The target is a DUF2203 domain-containing protein from a DPANN group archaeon.

Target sequence: MAKKFLTLKEARELLPLVEERMERMLKLRNALDLLESVNSVHEDNYYMLQEYIMRSRRKHKLLYLFYKELAELMVHGAIVKDLESGLVDFCSYHKGKEILLCWKLGEEGITHWHNIDEGFTGRQPIAELEADEFDVHC

Starting binder sequence: MSKKDKDQSKIAKKEIKFLLKILKEAKDMVKLFDKYKKDPGDGDRKEIKEVILEDIEYLLEMIKIFKEMFGDHDELTDLEKEVKKLKKKLKKL

Here is the predicted structure of the unmutated complex.
Amino acid sequence: MAKKFLTLKEARELLPLVEERMERMLKLRNALDLLESVNSVHEDNYYMLQEYIMRSRRKHKLLYLFYKELAELMVHGAIVKDLESGLVDFCSYHKGKEILLCWKLGEEGITHWHNIDEGFTGRQPIAELEADEFDVHC
Amino acid sequence: MSKKDKDQSKIAKKEIKFLLKILKEAKDMVKLFDKYKKDPGDGDRKEIKEVILEDIEYLLEMIKIFKEMFGDHDELTDLEKEVKKLKKKLKKL
């Protein structure tokens, strides 16, 4: 799959959709975890067969919905780095150099970036990038 | 093959392996459905068959999504063939 590159403005405009989908994915993950916490025996009893089948269908429906949400994020250029931490990156450019815009679920906006070979711990404030671009002041 | 391409291929194979687990679960359901076909009345059996068919449709939809996310892989094509074969088997039961 080819990388989708976004400007900072484009990524910020996507953010409400990205946040909404991330929250839905976490809810789907929680529902899946609850289903997996209940064990059942199904091989030797038709009544248990019915319970197993109904539960399996619900599990597979939740998985389908989860991957549907993930695919929609990928199409728009949002890279889910870690769902549990809520970490999302966006491929972008600064002065011809490829960077990753970095956002964590719960943050009010995209305010950090990092180099491609770094992660969340190496992220830096975007204010440094905006200051450079503002030399032109547009 | 670049390092980036190798990493994406490893991720796709891990996710496709997860779908193989789901296929195994679907096969187990069809096997059990066939094993206990003389239990409760016809209404209950027809309802269970429809539930298993719906479950198989979710698996087909997940395969379609995986093709969109990771591109075409021989493993996804083989998986789709297996799922369609399973669906045909179930319809005859």
């Amino acid at each position: 799959m080819a990388k989708k590159f976004l400007t900072l403005k484009e990524a910020r405009e996507l953010l409400p959709l990205v946040e909404e989908r991330m929250e839905r994915m976490l809810k789907l993950r929680n529902a899946l975890d609850l289903l997996e916490s209940v064990n059942s025996v199904h091989e030797d009893n038709y009544y248990m067969l019915q319970e197993y089948i109904m539960r399996s269908r619900r599990k597979h429906k939740l998985l389908y919905l989860f991957y549907k949400e993930l695919a929609e994020l990928m199409v728009h250029g949002a890279i889910v780095k870690d769902l549990e931490s809520g970490l999302v990156d966006f491929c972008s450019y600064h002065k011809g150099k490829e960077i990753l815009l970095c956002w964590k679920l719960g943050e009010e906006g995209i305010t950090h970036w990092h180099n491609i070979d770094e992660g969340f711990t190496g992220r830096q404030p975007i204010a440094e990038l905006e200051a450079d671009e503002f030399d032109v002041h547009c | 093959m670049s390092k980036k391409d190798k990493d994406q291929s490893k991720i796709a194979k891990k996710e496709i392996k997860f779908l193989l687990k789901i296929l195994k679960e679907a096969k187990d359901m069809v096997k059990l459905f066939d094993k206990y076909k003389k239990d409760p009345g016809d209404g209950d059996r027809k309802e269970i068959k429809e539930v298993i068919l719906e479950d198989i449709e979710y698996l087909l939809e997940m395969i379609k999504i995986f093709k969109e996310m990771f591109g075409d892989h021989d493993e996804l094509t083989d998986l789709e063939k297996e799922v369609k074969k399973l669906k045909k088997k179930l319809k005859k039961l």

All structures and effects described here come from computation, not from experiment.

## Mutant 1

The binder changes Y to R at position 36, D to L at 55 and M to F at 69. In the starting design, which is the first reference, Y36 lies against target Y46 and L49, D55 contacts target R57 and hydrogen-bonds to H60, and M69 meets target L70, A71 and M74.

The mutant is predicted to be a much weaker hit. R36 keeps the same partners, L55 loses the hydrogen bond, and F69 trades target L70 and A71 for M1. The lost bond or the displaced ring could be responsible, but the mutations are not separated.

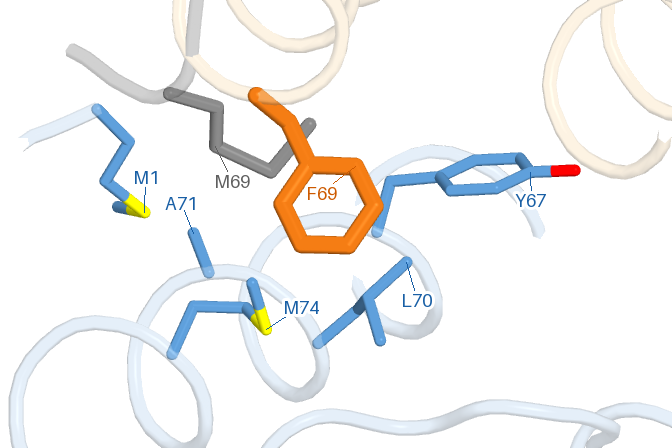
M to F at binder position 69, near target M1, L70, A71 and M74, with the old side chain gray, the new one orange and target residues blue. Each close-up shows one of several predicted models, with close polar atoms joined by dashes; only those that persist from model to model count as bonds in the text.

## Mutant 2

The mutation is P to I at position 40, a binder loop residue with no consistent target contact.

Predicted affinity is far lower than the reference's. I40 reaches target Y46, but the binder adopts a different pose. Proline restricts the backbone, so it may matter by shaping the loop between the binding helices.

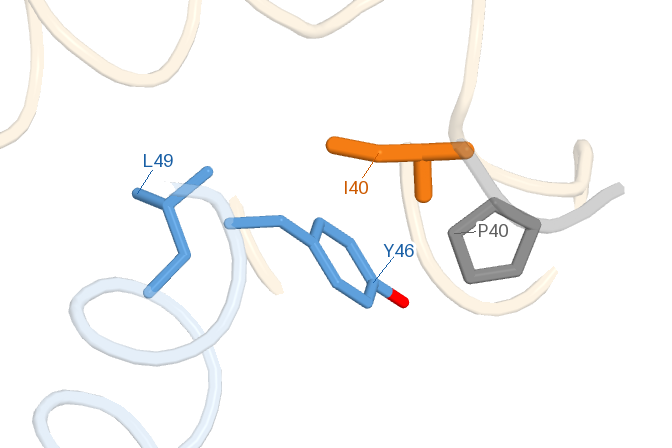
P to I at position 40, near target Y46 and L49, with the old binder overlaid on the new pose.

## Mutant 3

The same loop residue, which sits clear of the target, changes from P to Y at position 40.

The binder is expected to bind much less readily. Y40 contacts target Y46 and L49 and hydrogen-bonds to the Y46 backbone, while binder D55 loses its bond to target H60 and binder Y58 leaves target R57 and K61. Both replacements add local contact yet fare badly, which suggests the proline itself matters.

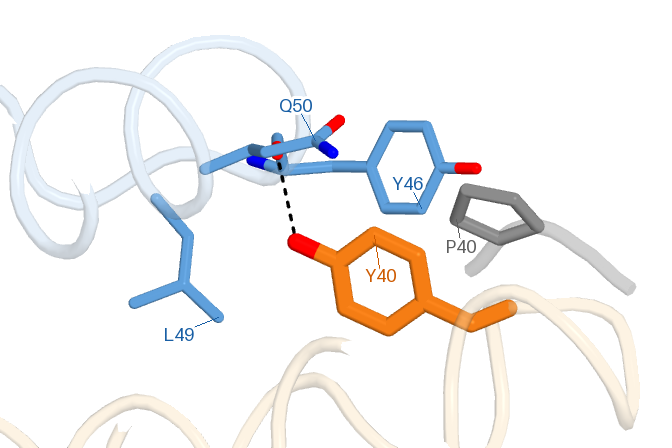
P to Y at position 40, near target Y46, L49 and Q50, with the old binder overlaid on the new pose.

## Mutant 4

The mutations are I to Y at position 22, M to N at 29 and D to R at 39. On the binder's first helix, I22 touches target H60 and L63, and M29 touches target Y52, I53 and S56. In the loop, D39 rests on target Y46.

This is a stronger predicted hit, and it becomes the reference. Y22 extends to target L32 and K59, hydrogen-bonds to E36, and bonds through its backbone to H60. N29 hydrogen-bonds to target S56, and R39 stays on Y46. Binder D7 and E15 also gain salt bridges to target K81 and R29, respectively. The new polar groups plausibly suit this partly polar surface, though no single mutation can take the credit.

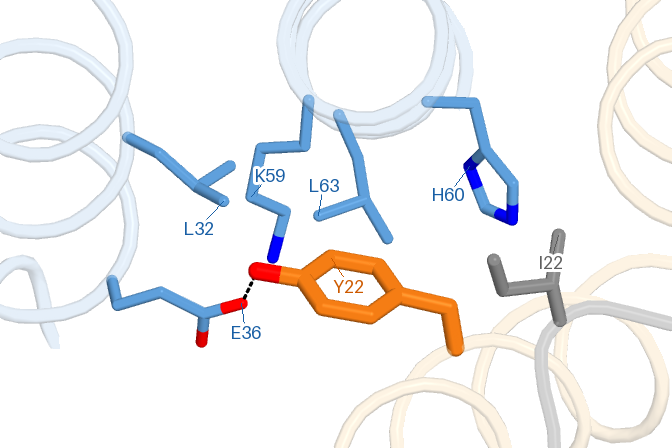
I to Y at position 22, among target L32, E36, K59, H60 and L63.

## Mutant 5

The binder's second helix changes D to Y at position 55. In the new reference, D55 hydrogen-bonds to target S56 and sits against H60.

Modelled affinity falls. Y55 contacts target S56, R57 and H60 without the hydrogen bond, and binder E15 and K35 lose their salt bridges. Together with the leucine in mutant 1, this suggests that a small polar side chain fits here better than a bulkier, greasier one.

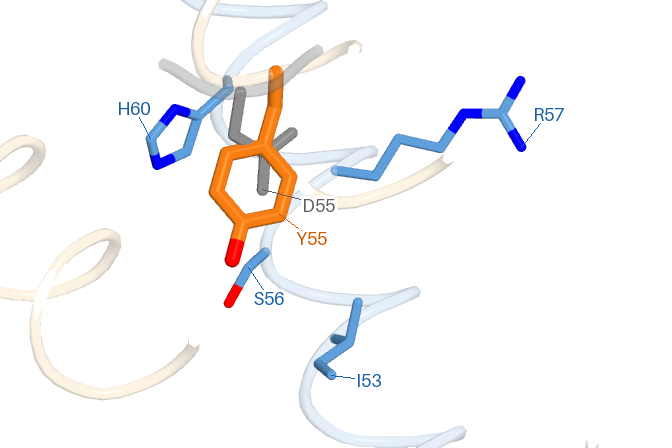
D to Y at position 55, beside target I53, S56, R57 and H60.

## Mutant 6

The mutation is D to E at position 28, where the binder's aspartate touches target H42.

The binder is predicted to bind as before, so the reference stays. E28 only grazes target H42 and Y52. The charge is preserved, and the original contact probably contributes little.

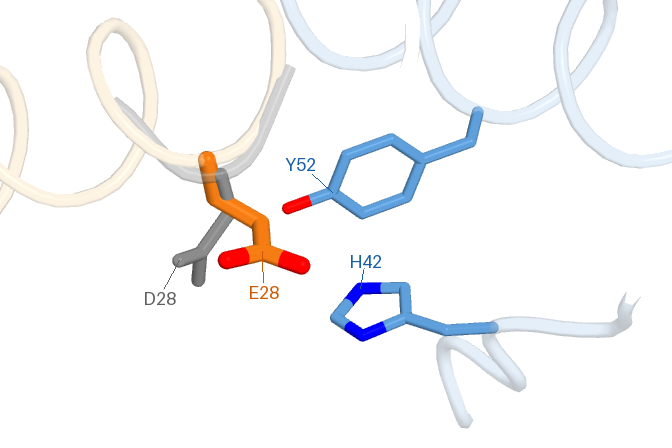
D to E at position 28, near target H42 and Y52.

## Mutant 7

The mutations are E to Q at position 15, L to N at 19 and F to Q at 66. Binder E15 forms a salt bridge with target R29 and hydrogen-bonds to Y67. Binder L19 brushes target L63 and Y67, and F66 leans on Y67.

The prediction is a far weaker hit. Q15 and Q66 still meet target Y67, but the R29 bridge goes, N19 makes no lasting contact, and binder D7 loses target K81. Removing a charge and stripping hydrophobic cover from around Y67 are both plausible causes.

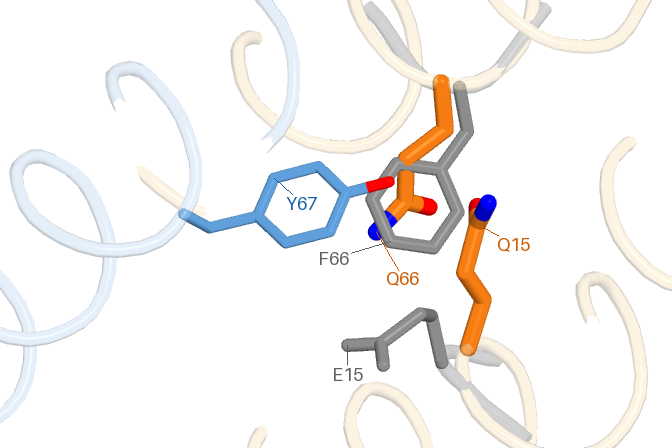
E to Q at position 15 and F to Q at 66, around target Y67, with the old binder overlaid on the new pose.

## Mutant 8

The binder changes E to Q at position 68, a second-helix residue that just reaches target M1.

Computed affinity is similar, and the mutation is not kept. Q68 makes the same marginal contact, so the charge appears unimportant at this edge.

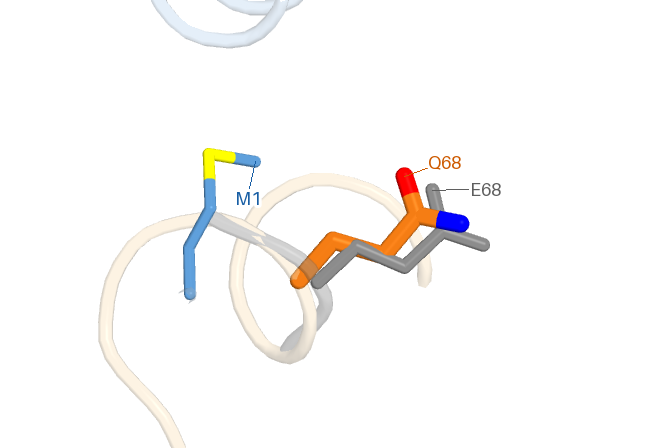
E to Q at position 68, near target M1.

## Mutant 9

The mutation is M to V at position 69, where the binder's methionine covers target L70, A71 and M74.

The binder is expected to bind about as readily, leaving the reference in place. V69 retains these partners, and binder F70 gains contact with target L70. A smaller aliphatic side chain seems sufficient for this hydrophobic patch.

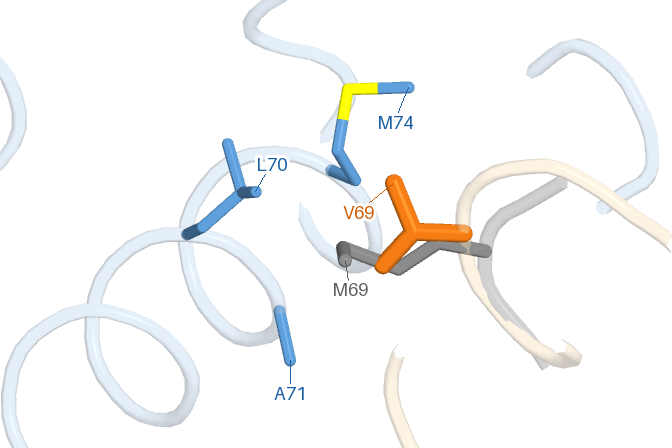
M to V at position 69, against target L70, A71 and M74.

## Mutant 10

The mutations are K to A at position 4, L to I at 32 and R to N at 39. Binder K4 lies against the like-charged target K3, binder L32 touches target H42 and L49, and binder R39 touches target Y46.

The mutant is a comparable predicted hit and is set aside. A4 and N39 nearly lose contact, while I32 meets target Y46, L49 and Y52. Binder N29 switches its hydrogen bond from target S56 to H42. Relief of charge repulsion may be offset by lost contacts.

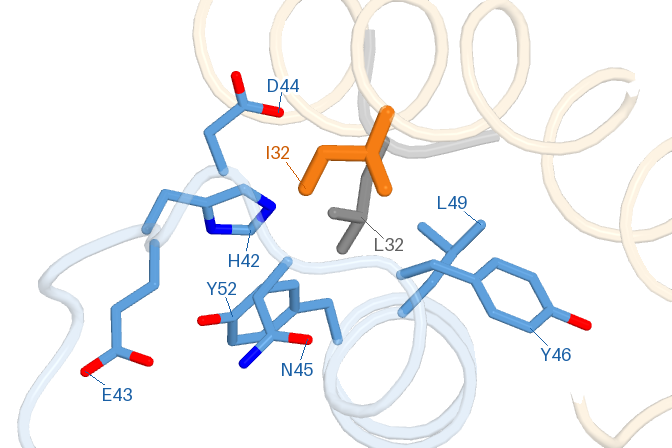
L to I at position 32, near target H42, Y46, L49 and Y52.

## Mutant 11

The binder loop changes R to F at position 39, replacing the arginine that rests on target Y46.

Predicted affinity matches that of the reference, which stays. F39 contacts target L49 and binder P40 takes up Y46, while binder Y36 and D55 lose hydrogen bonds. Arginine appears dispensable here, so it may not be what helped mutant 4.

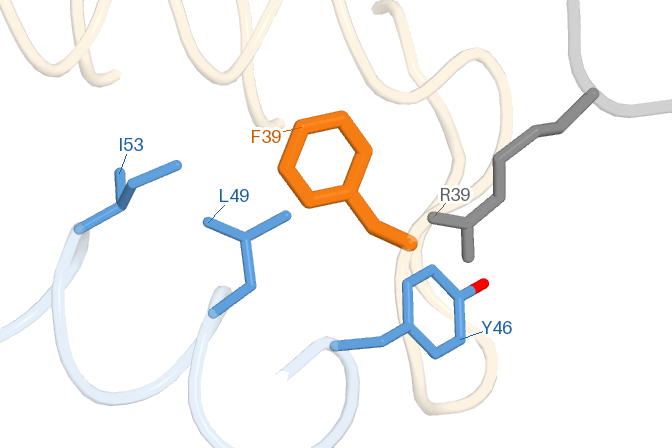
R to F at position 39, near target Y46, L49 and I53, with the old binder overlaid on the new pose.

## Mutant 12

The mutations are F to T at position 18, I to M at 52 and E to D at 54. Binder F18 lies on target R29, L32 and L63, I52 touches target I53, and E54 forms a salt bridge with target R57.

The binder is modelled to bind as before, and nothing is carried forward. M52 and D54 preserve their interactions, as expected of conservative changes. T18 merely skims target L63, and the contacts do not explain why losing the ring has no net cost.

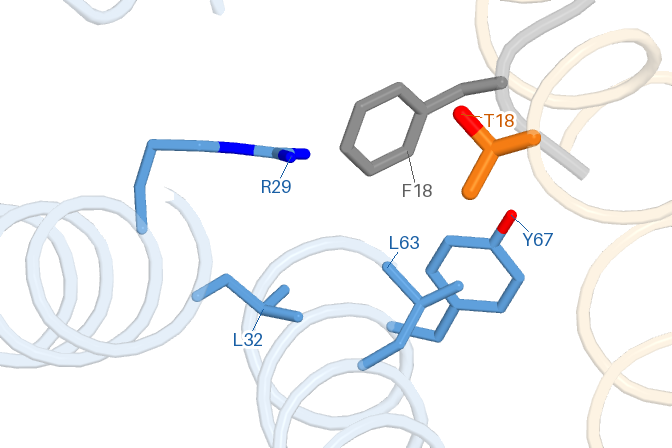
F to T at position 18, near target R29, L32, L63 and Y67.

## Mutant 13

The mutations are K to H at position 4, K to R at 35 and I to E at 65. Binder K4 abuts target K3, K35 forms a salt bridge with target D44, and I65 touches target Y64, Y67 and K68.

This is predicted to be a comparable hit, so the reference holds. H4 reaches target I79, L100 and I116 and hydrogen-bonds to K81. R35 keeps the bridge, and E65 exchanges its packing for a bridge to target K68. Binder Y22 loses target L32, E36 and K59, so gains and losses may cancel.

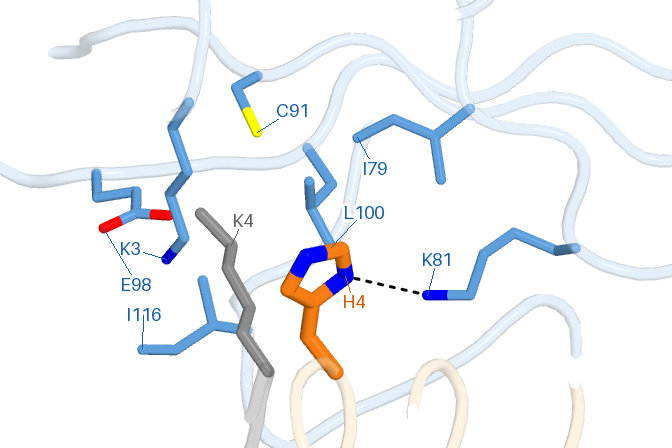
K to H at position 4, near target K3, I79, K81, L100 and I116.

## Mutant 14

The binder's second helix changes I to L at position 48, which contacts target Y46 and Q50.

Computed affinity is about the same, and isoleucine stays. L48 shifts to target Q50 and I53. The site apparently accepts either shape of aliphatic side chain.

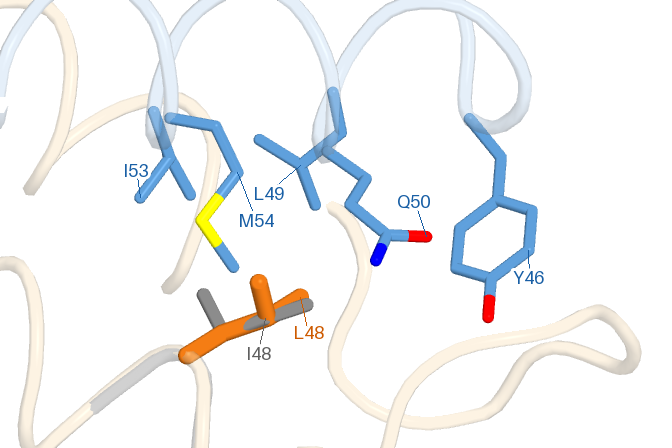
I to L at position 48, near target Y46, Q50 and I53.

## Mutant 15

The mutations are F to W at position 18, Y to N at 36 and Y to W at 58. Binder F18 touches target R29, L32 and L63. Y36 lies along target D44 and N45, bonding to the N45 backbone, and Y58 meets target H60, K61 and Y64.

The binder is expected to bind no more or less readily, and the reference is retained. Both tryptophans keep the old partners, with W58 adding target R57, while N36 touches L49 instead. There seems to be room for larger rings, although the change at 36 could mask a benefit.

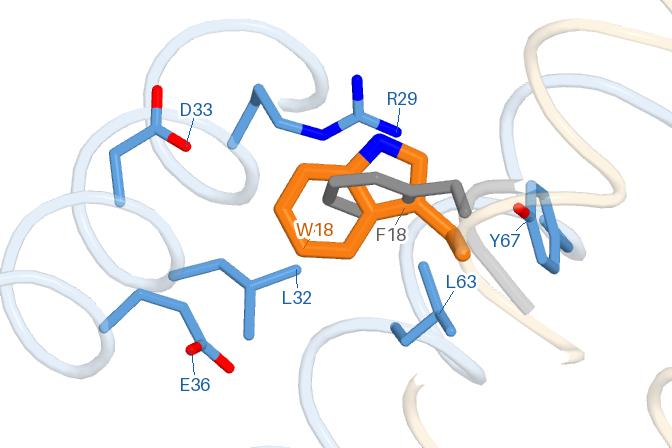
F to W at position 18, near target R29, L32 and L63.

## Mutant 16

The mutations are D to Y at position 28, L to F at 32 and K to V at 35. Binder D28 touches target H42, L32 touches target H42 and L49, and K35 pairs with target D44.

The mutant is a comparable hit in the model and is not adopted. Y28 meets target Y52, F32 meets target E43 and L49, and V35 lets go of the target. Either the salt bridge is minor or the new rings compensate for it.

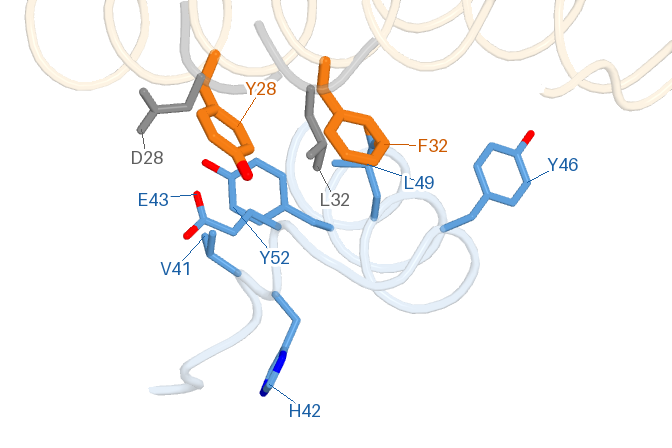
L to F at position 32 and D to Y at 28, near target H42, E43, L49 and Y52.

## Mutant 17

The mutation is K to Y at position 4, where the binder's lysine sits close to the positive charge of target K3.

Predicted affinity is higher, and this mutant becomes the reference. Y4 still contacts target K3 and adds I79 and C91 on the strands. It likely both relieves repulsion and covers a hydrophobic patch. Alanine and histidine brought no net gain, so removing the charge may not suffice, though both came with other mutations.

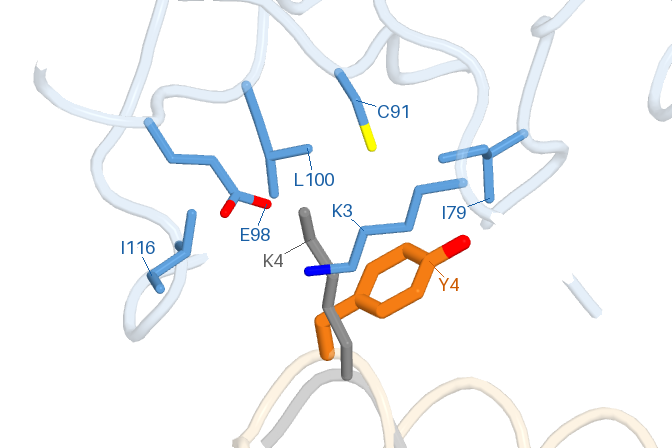
K to Y at position 4, beside target K3, I79 and C91.

## Mutant 18

The mutations are K to S at position 3, E to N at 54 and F to L at 70. Binder K3 touches target D117, E54 pairs with target R57, and F70 has no regular target partner.

The binder is predicted to bind far less readily. S3 moves to target I116, N54 loses the salt bridge, and L70 remains off the interface. Binder E25 also loses its hydrogen bond to target S56. Since aspartate at 54 was tolerated, the lost negative charge is a reasonable suspect, but the other mutations may contribute.

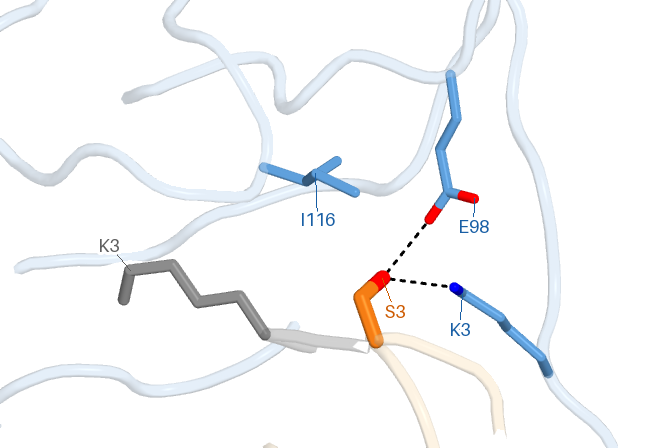
K to S at position 3, near target K3, E98 and I116, with the old binder overlaid on the new pose.

## The resulting design

The best design is mutant 17, carrying K to Y at position 4, I to Y at 22, M to N at 29 and D to R at 39. It is predicted to bind far better than the start, with a confidently modelled interface.

Final binder sequence: MSKYDKDQSKIAKKEIKFLLKYLKEAKDNVKLFDKYKKRPGDGDRKEIKEVILEDIEYLLEMIKIFKEMFGDHDELTDLEKEVKKLKKKLKKL

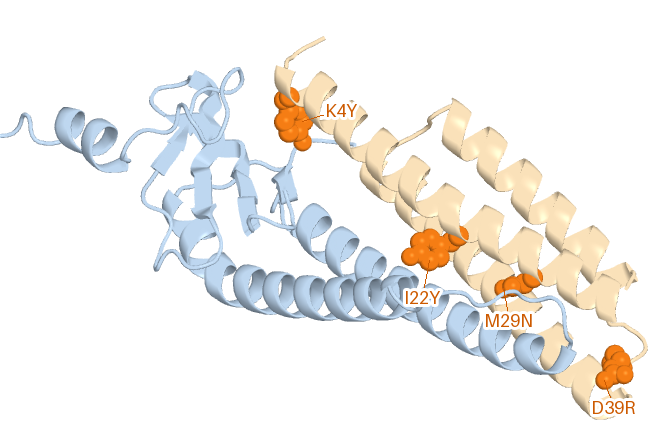
The final complex, with the target pale blue, the binder pale orange and the side chains that differ from the start as orange spheres.

## What the target wants

The predictions favor two binder helices that mix hydrophobic packing with well-placed polar groups. The clearest gain is tyrosine at binder position 4, against target K3, I79 and C91. Tyrosine at 22, spanning target L32, E36, H60 and L63, and asparagine at 29, by target S56, are supported as part of a combined change.

The modelled interface also rests on binder V51 and I52 against target I53, and on Y58, M62, I65 and F66 around target Y64 and Y67. Position 69 suits an aliphatic residue, and 55 a small polar one. Acids at 15 and 54 and hydrophobic residues at 19 and 66 are worth keeping, although that evidence comes from combined mutations.

The predictions argue against replacing binder P40, putting bulk at 55, or keeping lysine at 4 beside target K3. Positions 28, 39, 48 and 68 tolerate the substitutions tried, with no predicted gain from them individually.